Designing a Minibinder for a Methanolobus Lactoylglutathione Lyase Family Protein

A binder for this lactoylglutathione lyase family protein from Methanolobus faces a mixed surface. Methionines and aromatic rings lie across strands and loops, interspersed with acidic side chains. The problem is to cover the nonpolar groups closely without stranding a charge away from water.

The target sequence is: MATFVHIDIPTDNLERSKKFYSELFGWTFEKPFPDMEYYIFATKDLEGNEGIAGGMGNREEPGQSVTNFIEVPSLDEYIKKIKAAGGKVSEPMPVPGMGYLSMCEDTEGNGFGIWEGNPDAK

The starting design, an 84-residue minibinder, is: MKEEEIRKIARKVASMIIRQAYLAYKKAKKENPNAKMYLKKRFYRKGGYSILEIEISLDGGKVVQLYRLVYSDEEEKLRVELRR

A model of the two together, with the target as the first chain:
Amino acid sequence: MATFVHIDIPTDNLERSKKFYSELFGWTFEKPFPDMEYYIFATKDLEGNEGIAGGMGNREEPGQSVTNFIEVPSLDEYIKKIKAAGGKVSEPMPVPGMGYLSMCEDTEGNGFGIWEGNPDAK
Amino acid sequence: MKEEEIRKIARKVASMIIRQAYLAYKKAKKENPNAKMYLKKRFYRKGGYSILEIEISLDGGKVVQLYRLVYSDEEEKLRVELRR
Repeated sequence: MATFVHIDIPTDNLERSKKFYSELFGWTFEKPFPDMEYYIFATKDLEGNEGIAGGMGNREEPGQSVTNFIEVPSLDEYIKKIKAAGGKVSEPMPVPGMGYLSMCEDTEGNGFGIWEGNPDAK
Repeated sequence: MKEEEIRKIARKVASMIIRQAYLAYKKAKKENPNAKMYLKKRFYRKGGYSILEIEISLDGGKVVQLYRLVYSDEEEKLRVELRR
């Protein structure tokens, strides 16, 4: 069973969006880039356990929407499964020391990412 | 591959790099509550290449990693490099 591991949320006003999510849902935000308007956010589930985290940054193009990332046990296996199920998927992009990423579209044209964590990625 | 598509892919790659750096930071903070994370992001063009650098510093500079997302105009291909 595979689930989301990261969510990118674009915004047109970073402080406004941060206030919205923090006050309504209790999300917490950190700004790891002193020279860049980008936040990492953390969530908790209703039991107080760590929830899905993500990033929040300025929208770079009209129509840029939320991007979900699903972690999978094998990128090569899931590339084949997604194609067979009628989706689209890019070739794996190695990220050395971290893993592999592919960009996908589901059968409805919704874009999403798949990620295989792999500390040996070359 | 069109320039717009390349930017979208590079953004997604950067997102996953930043996520992994943040996970490493959370682990470091459990051992040292004063641990800090800094990231620097720098874009430039050089000799037919577009380069996005992401520098990660943890634990006051004890851990430093440099990722370079390199796009080649000639090959029309994006790759990710880890430098030290």

None of these binders has been made or assayed; all structures and binding effects are computed. Every change is in the binder, and each mutant is built from and compared with the current lead, initially the starting design.

1. R11F+K12T+I17F alters the first helix. R11 forms salt bridges with target E60 and E61, K12 lies against target T67, F69 and M103, and I17 touches target V95 and M98. In essence, the mutant is predicted to reduce binding sharply, and it is discarded. No reliable bound structure emerges. Losing the charge pairs may contribute, but the changes cannot be judged separately.

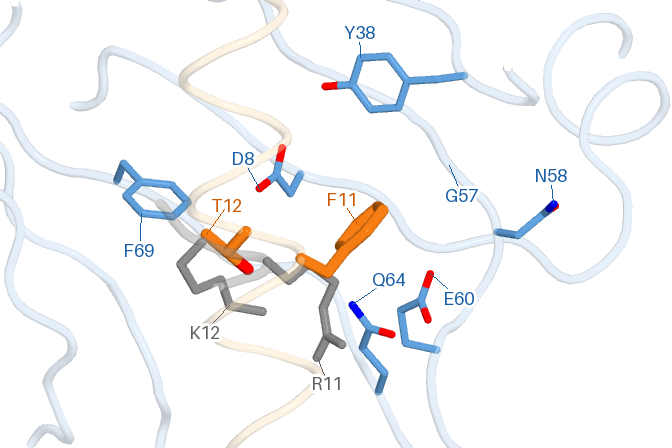
R11F and K12T near target E60, Q64 and F69, with old side chains gray, new ones orange and target residues blue. Each close-up shows one of several predicted models, with close polar atoms joined by dashes; the text counts only contacts that most of the models share.

2. In M16L+R19F+Q20P+K40V, the original M16 contacts target F69, L101 and W115, R19 meets target V5 and H6, and Q20 meets target M98 and W115. K40 has no consistent partner. With these changes, affinity is expected to fall steeply. The complex cannot be modelled confidently. Proline is one suspect, since it lacks the amide hydrogen that a helix needs.

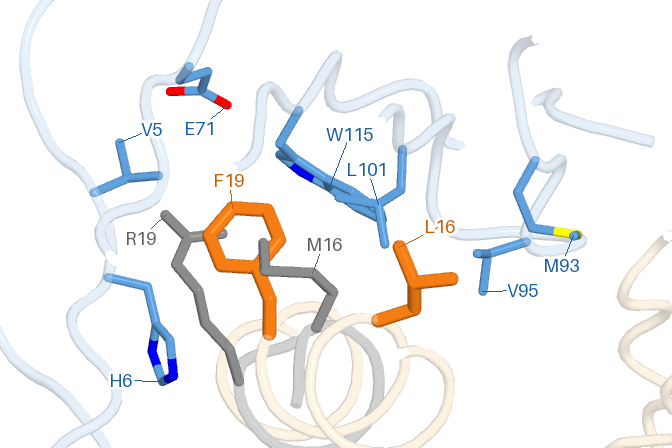
M16L and R19F, overlaid on the earlier pose, near target H6, L101 and W115.

3. K12R+K40N+K41Q replaces three lysines: K12 beside target F69 and M103, the unengaged K40, and K41 against target M36. Predicted affinity is greatly worsened, and the binder's placement becomes uncertain. Arginine's broad, charged tip may suit the nonpolar patch poorly, although the other changes could also be responsible.

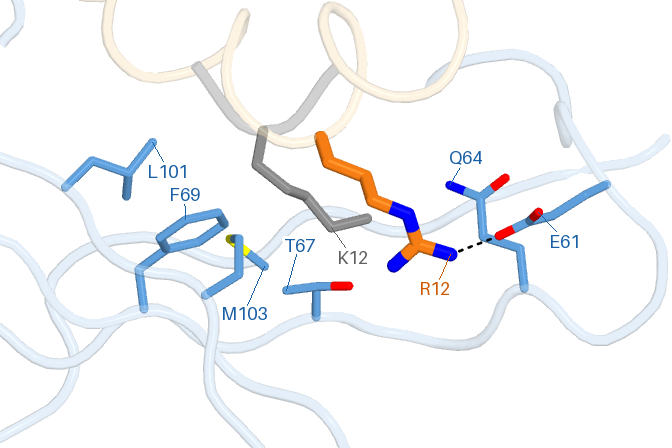
K12R near target T67, F69 and M103.

4. Q20N shortens an amide that rests on target M98 and W115. This change is a major predicted downgrade, and the starting design remains the current lead. With no dependable complex to inspect, the cause is unclear, but in this background a single methylene group matters.

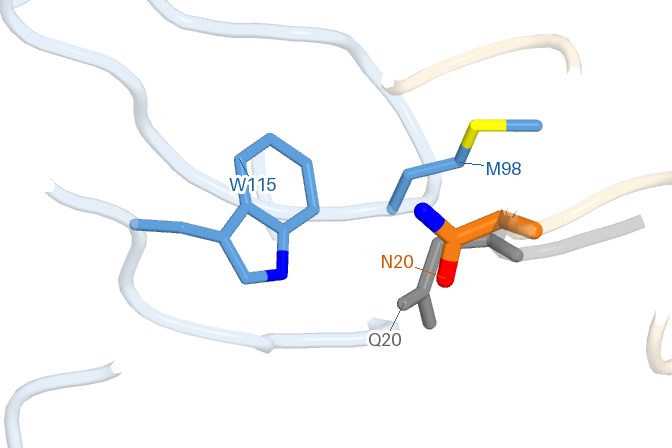
Q20N beside target M98 and W115.

5. K8Y+R11N+Y67L changes K8, which touches target E61, and the salt-bridging R11. It also replaces Y67, a strand residue that covers target V95, P96 and M98 and hydrogen-bonds to the P96 backbone. The complex is predicted to form far less readily, and no clear orientation is found. Removing positive charge near the glutamates and removing the tyrosine are both plausible causes.

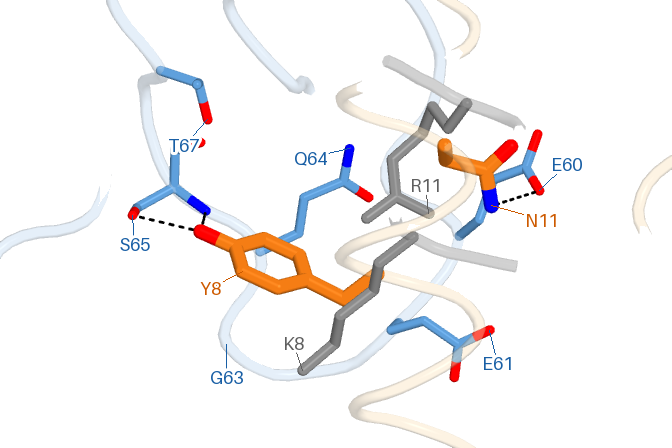
K8Y and R11N near target E60, E61 and Q64.

6. Y67H alone puts a smaller, more polar ring against target V95, P96 and M98. Its computed effect is to weaken binding greatly. Histidine keeps the backbone hydrogen bond and the contact with target M98, but no longer packs against V95 or P96. The hydrogen bond alone appears insufficient.

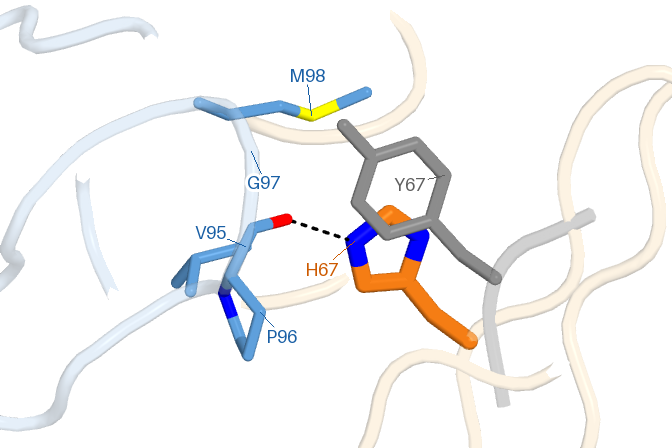
Y67H beside target V95, P96 and M98.

7. K40Q+Y67Q+L82A changes the unengaged K40 along with Y67 and L82, which both rest on target P96. Affinity will probably drop a long way, so the current lead stands. The bound arrangement is unresolved, but neither glutamine nor alanine is likely to cover the target's proline as well as the original residues.

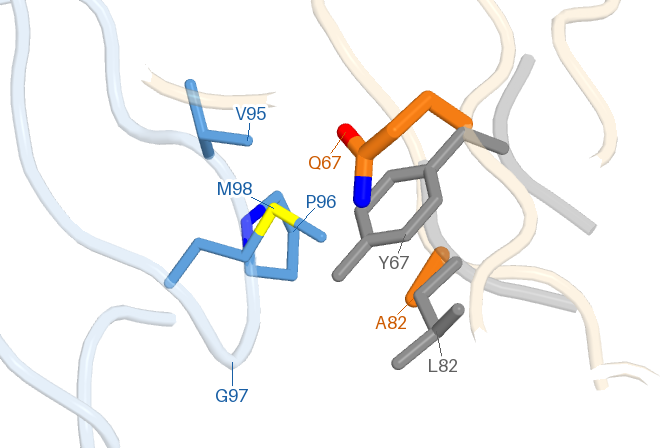
Y67Q and L82A, overlaid on the earlier pose, near target P96 and M98.

8. A10L+K12A+I18L returns to the helix. A10 makes no lasting target contact, K12 lies on target T67, F69 and M103, and I18 meets target F33 and Y38. Predicted affinity improves, and this mutant becomes the current lead. A12 sits against target F69, L101 and M103, L18 adds target M36, and L10 stays out of contact. Binder R7 also gains a salt bridge with target E61. A small, uncharged residue at 12 may let the helix seat better, though its contribution is not isolated.

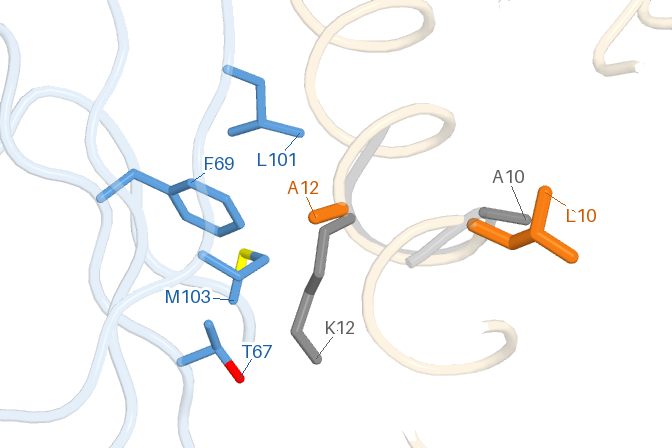
K12A and A10L, with target F69, L101 and M103.

9. Q20F+E81M+L82D alters Q20, now touching target M98, and two strand residues: E81 grazes target P96, while L82 packs against it. The result is a large predicted downgrade. F20 reaches target W115, but M81 and D82 make no stable contact, and the salt bridge from binder R7 disappears. Aspartate is probably a poor replacement for leucine beside a nonpolar ring.

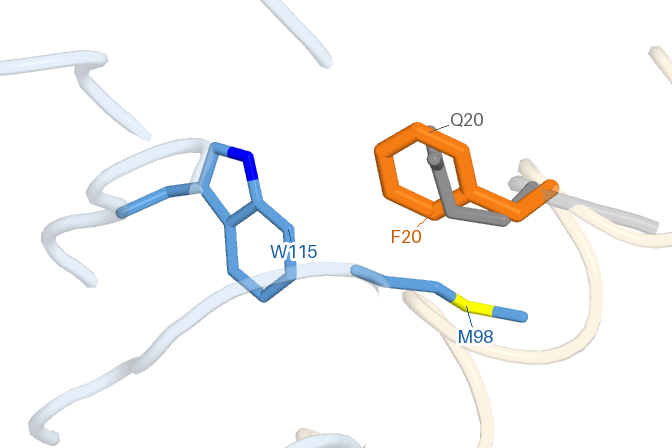
Q20F beside target M98 and W115.

10. M37F+Y38W+K41N changes the first strand, where binder M37 touches target F33, binder Y38 touches target P34, and K41 brushes target M36. The complex is expected to form much less readily, and its geometry is uncertain. The larger rings may crowd this target loop.

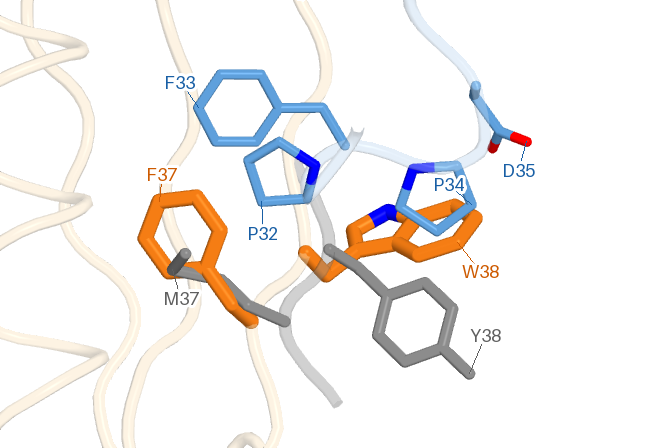
M37F and Y38W near target P32, F33, P34 and D35.

11. L39V trims a residue of the same strand that contacts target F33 and M36. The predicted effect is stronger binding, giving a new current lead. Valine keeps both contacts, while binder Y38 reaches target D35 and K41 pairs with target E60. Beta-branched residues favor strands, and the smaller side chain may also let the loop approach more closely.

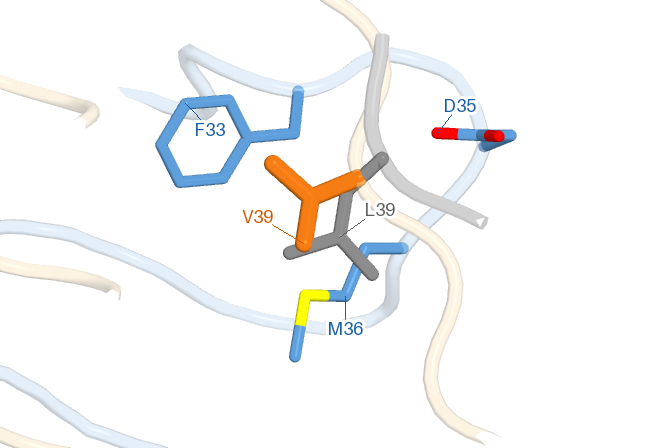
L39V beside target F33, D35 and M36.

12. R7N+M37Q+Y67A+L78N replaces the partners of target E61, F33, the V95 to M98 loop and M93, respectively. Affinity is expected to decrease drastically. No convincing complex is obtained, perhaps because a salt bridge and several nonpolar contacts are given up together.

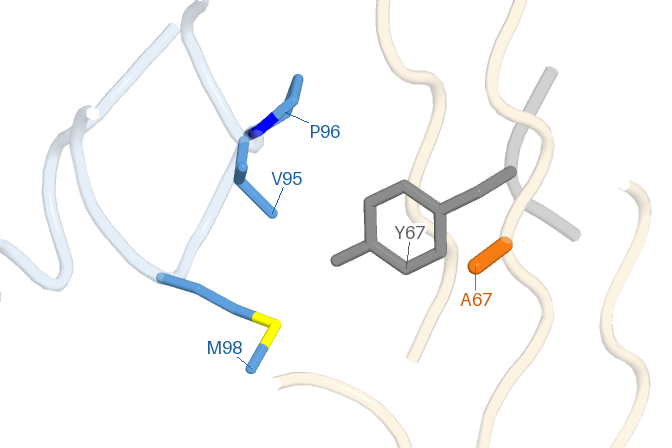
Y67A near target V95, P96 and M98.

13. Y67F removes only the hydroxyl from the ring that covers target V95, P96 and M98 and bonds to the P96 backbone. Computed affinity worsens, so tyrosine stays. F67 retains only the contact with target M98. Taken with Y67H, this suggests that the position needs both a broad ring and a hydrogen-bond donor to hold it in place.

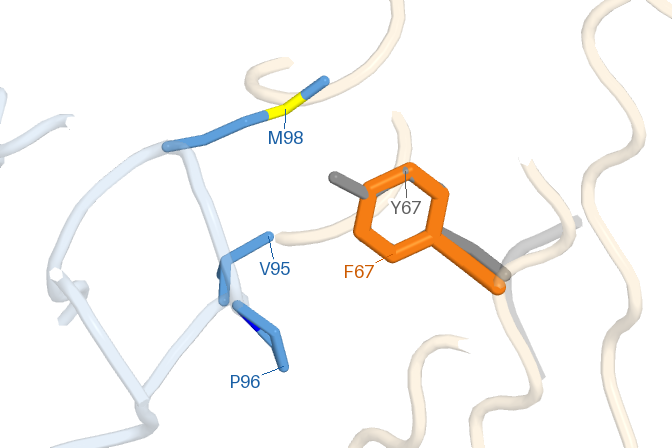
Y67F beside target V95, P96 and M98.

14. In R7M+A12E+Q20E+V80A, R7 starts out paired with target E61, A12 against target F69 and M103, Q20 against target M98, and V80 against target M93, V95 and P96. The mutant is a predicted downgrade. E12 hydrogen-bonds to target T67 but leaves F69, and A80 reaches only target M93. Binder R7 and R11 both lose their bridges to target E61, and S15 loses its bond to target D8. The new contacts apparently fail to offset these losses.

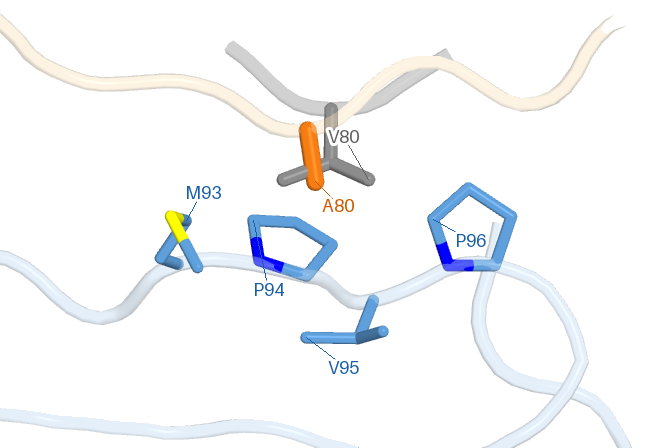
V80A near target M93, V95 and P96.

15. I17E+Q65R+V80L alters residues around one target segment: I17 touches its V95 and M98, Q65 skims M98, and V80 covers M93, V95 and P96. The complex is predicted to form far less readily, with no trustworthy structure. Burying glutamate against nonpolar side chains is a likely cost, so the leucine cannot be assessed.

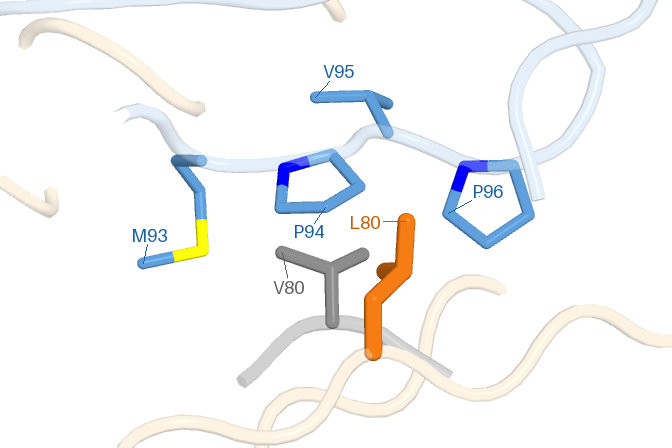
V80L, overlaid on the earlier pose, near target M93, V95 and P96.

16. I17M+Q20M+Y38F+L78Y changes I17 and Q20, which share target M98, binder Y38 on target P34 and D35, and L78 on target M93. Together they reduce modelled binding, and the current lead is kept. Most contacts survive, but M17 leaves target M98, and binder Y67 loses target V95. These modest shifts do not clearly explain the decline.

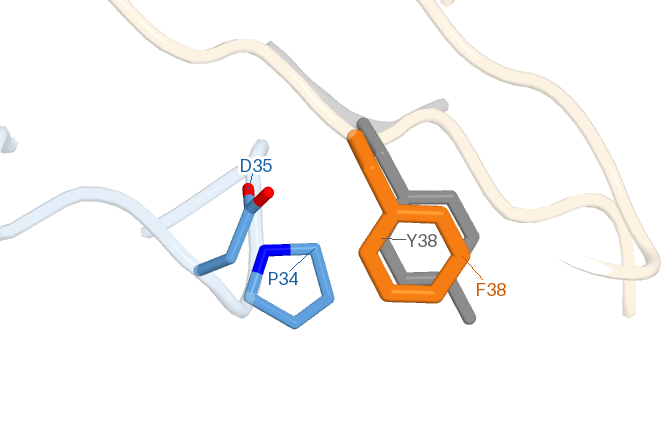
Y38F beside target P34 and D35.

17. R19L+Y25L+V39I+D59N replaces R19 at target H6, Y25 at target P32, V39 at target F33 and M36, and the noncontacting D59. Affinity will probably stay about the same, and the changes are not retained. The contacts persist, and I39 adds a backbone hydrogen bond to target D35. These positions may be tolerant, or gains and losses may cancel.

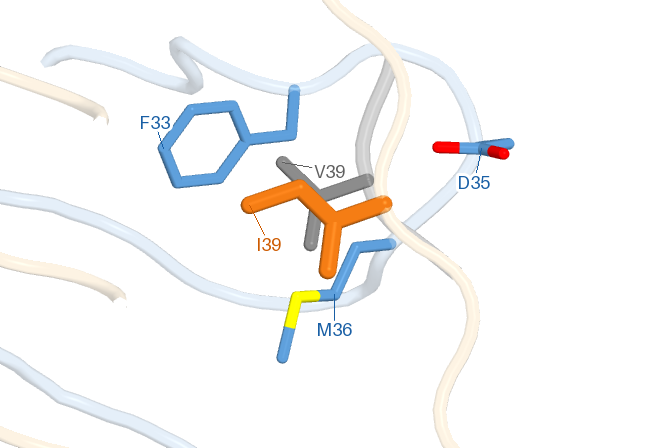
V39I beside target F33, D35 and M36.

18. I9M+A14K+R83I changes I9, which touches target M103, and two residues without regular target contacts. Predicted affinity rises, making this the current lead. M9 spreads across target M93, L101, S102 and M103. K14 forms a salt bridge with target E60 as binder K41 loses its own, and I83 remains unengaged. Methionine's flexible reach and the relocated charge pair may both help.

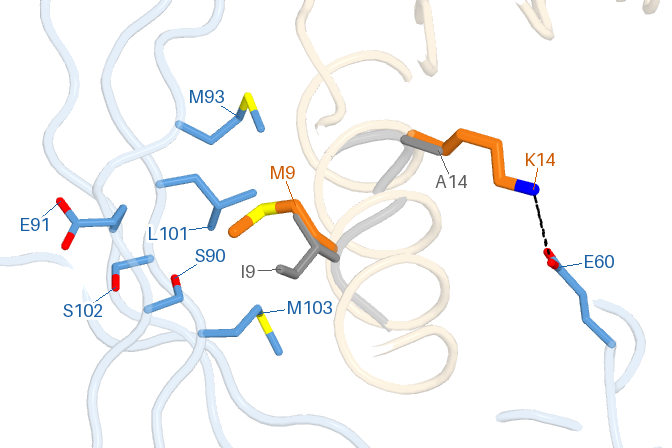
I9M and A14K, with target E60, M93, L101 and M103.

19. E3M+Q20N+A24Q+K36I changes Q20, against target M98, and three residues with no persistent target partner. This is a predicted upgrade, and all four changes are kept. I36 now packs against target P34, N20 still touches target M98, and M3 and Q24 remain out of contact. Q20N alone was strongly unfavorable in the starting design, so either its cost depends on context or the accompanying changes outweigh it.

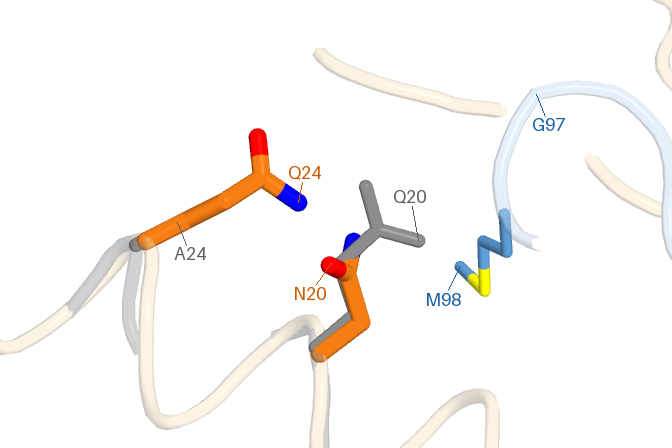
Q20N and A24Q, with target G97 and M98.

The best design overall combines mutants 8, 11, 18 and 19. It has a confidently modelled interface and is predicted to bind far better than the starting design.

Its sequence is: MKMEEIRKMLRAVKSMILRNAYLQYKKAKKENPNAIMYVKKRFYRKGGYSILEIEISLDGGKVVQLYRLVYSDEEEKLRVELIR

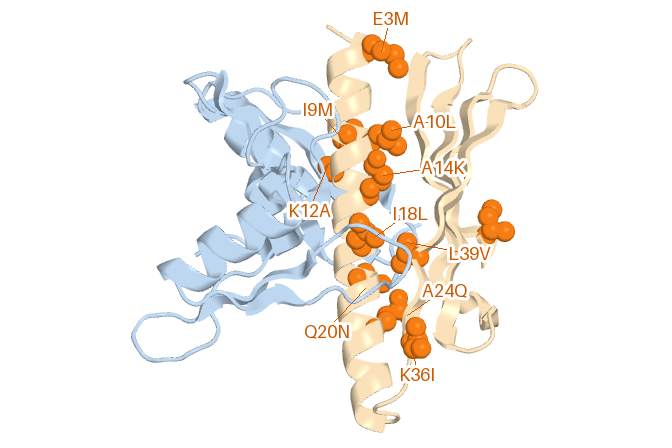
The final complex, with the target pale blue, the binder pale orange and side chains that differ from the start as orange spheres.

The predictions favor a helix that lays nonpolar side chains across the target's strands: flexible methionine at binder position 9, small alanine at 12, and V13, M16 and I17 alongside, together covering target F69, L101, M103, W115 and M98. Positive charges at binder positions 7, 11 and 14 complement target E60 and E61, while S15 hydrogen-bonds to target D8.

Nonpolar groups are also favored on either flank. Binder L18, I36 and a compact, beta-branched V39 meet the target loop from F33 to M36. On the other side, binder L78, V80 and L82 cover target M93 to P96, and Y67 supplies both a ring and a hydroxyl. The single changes at 39 and 67 give the clearest support for particular side chains.

The predictions disfavor replacing Y67 and, less certainly, adding charge against the nonpolar patches, stripping it from beside the glutamates, enlarging the rings near target P34, or putting proline in the helix. Position 20 is best judged anew in each background.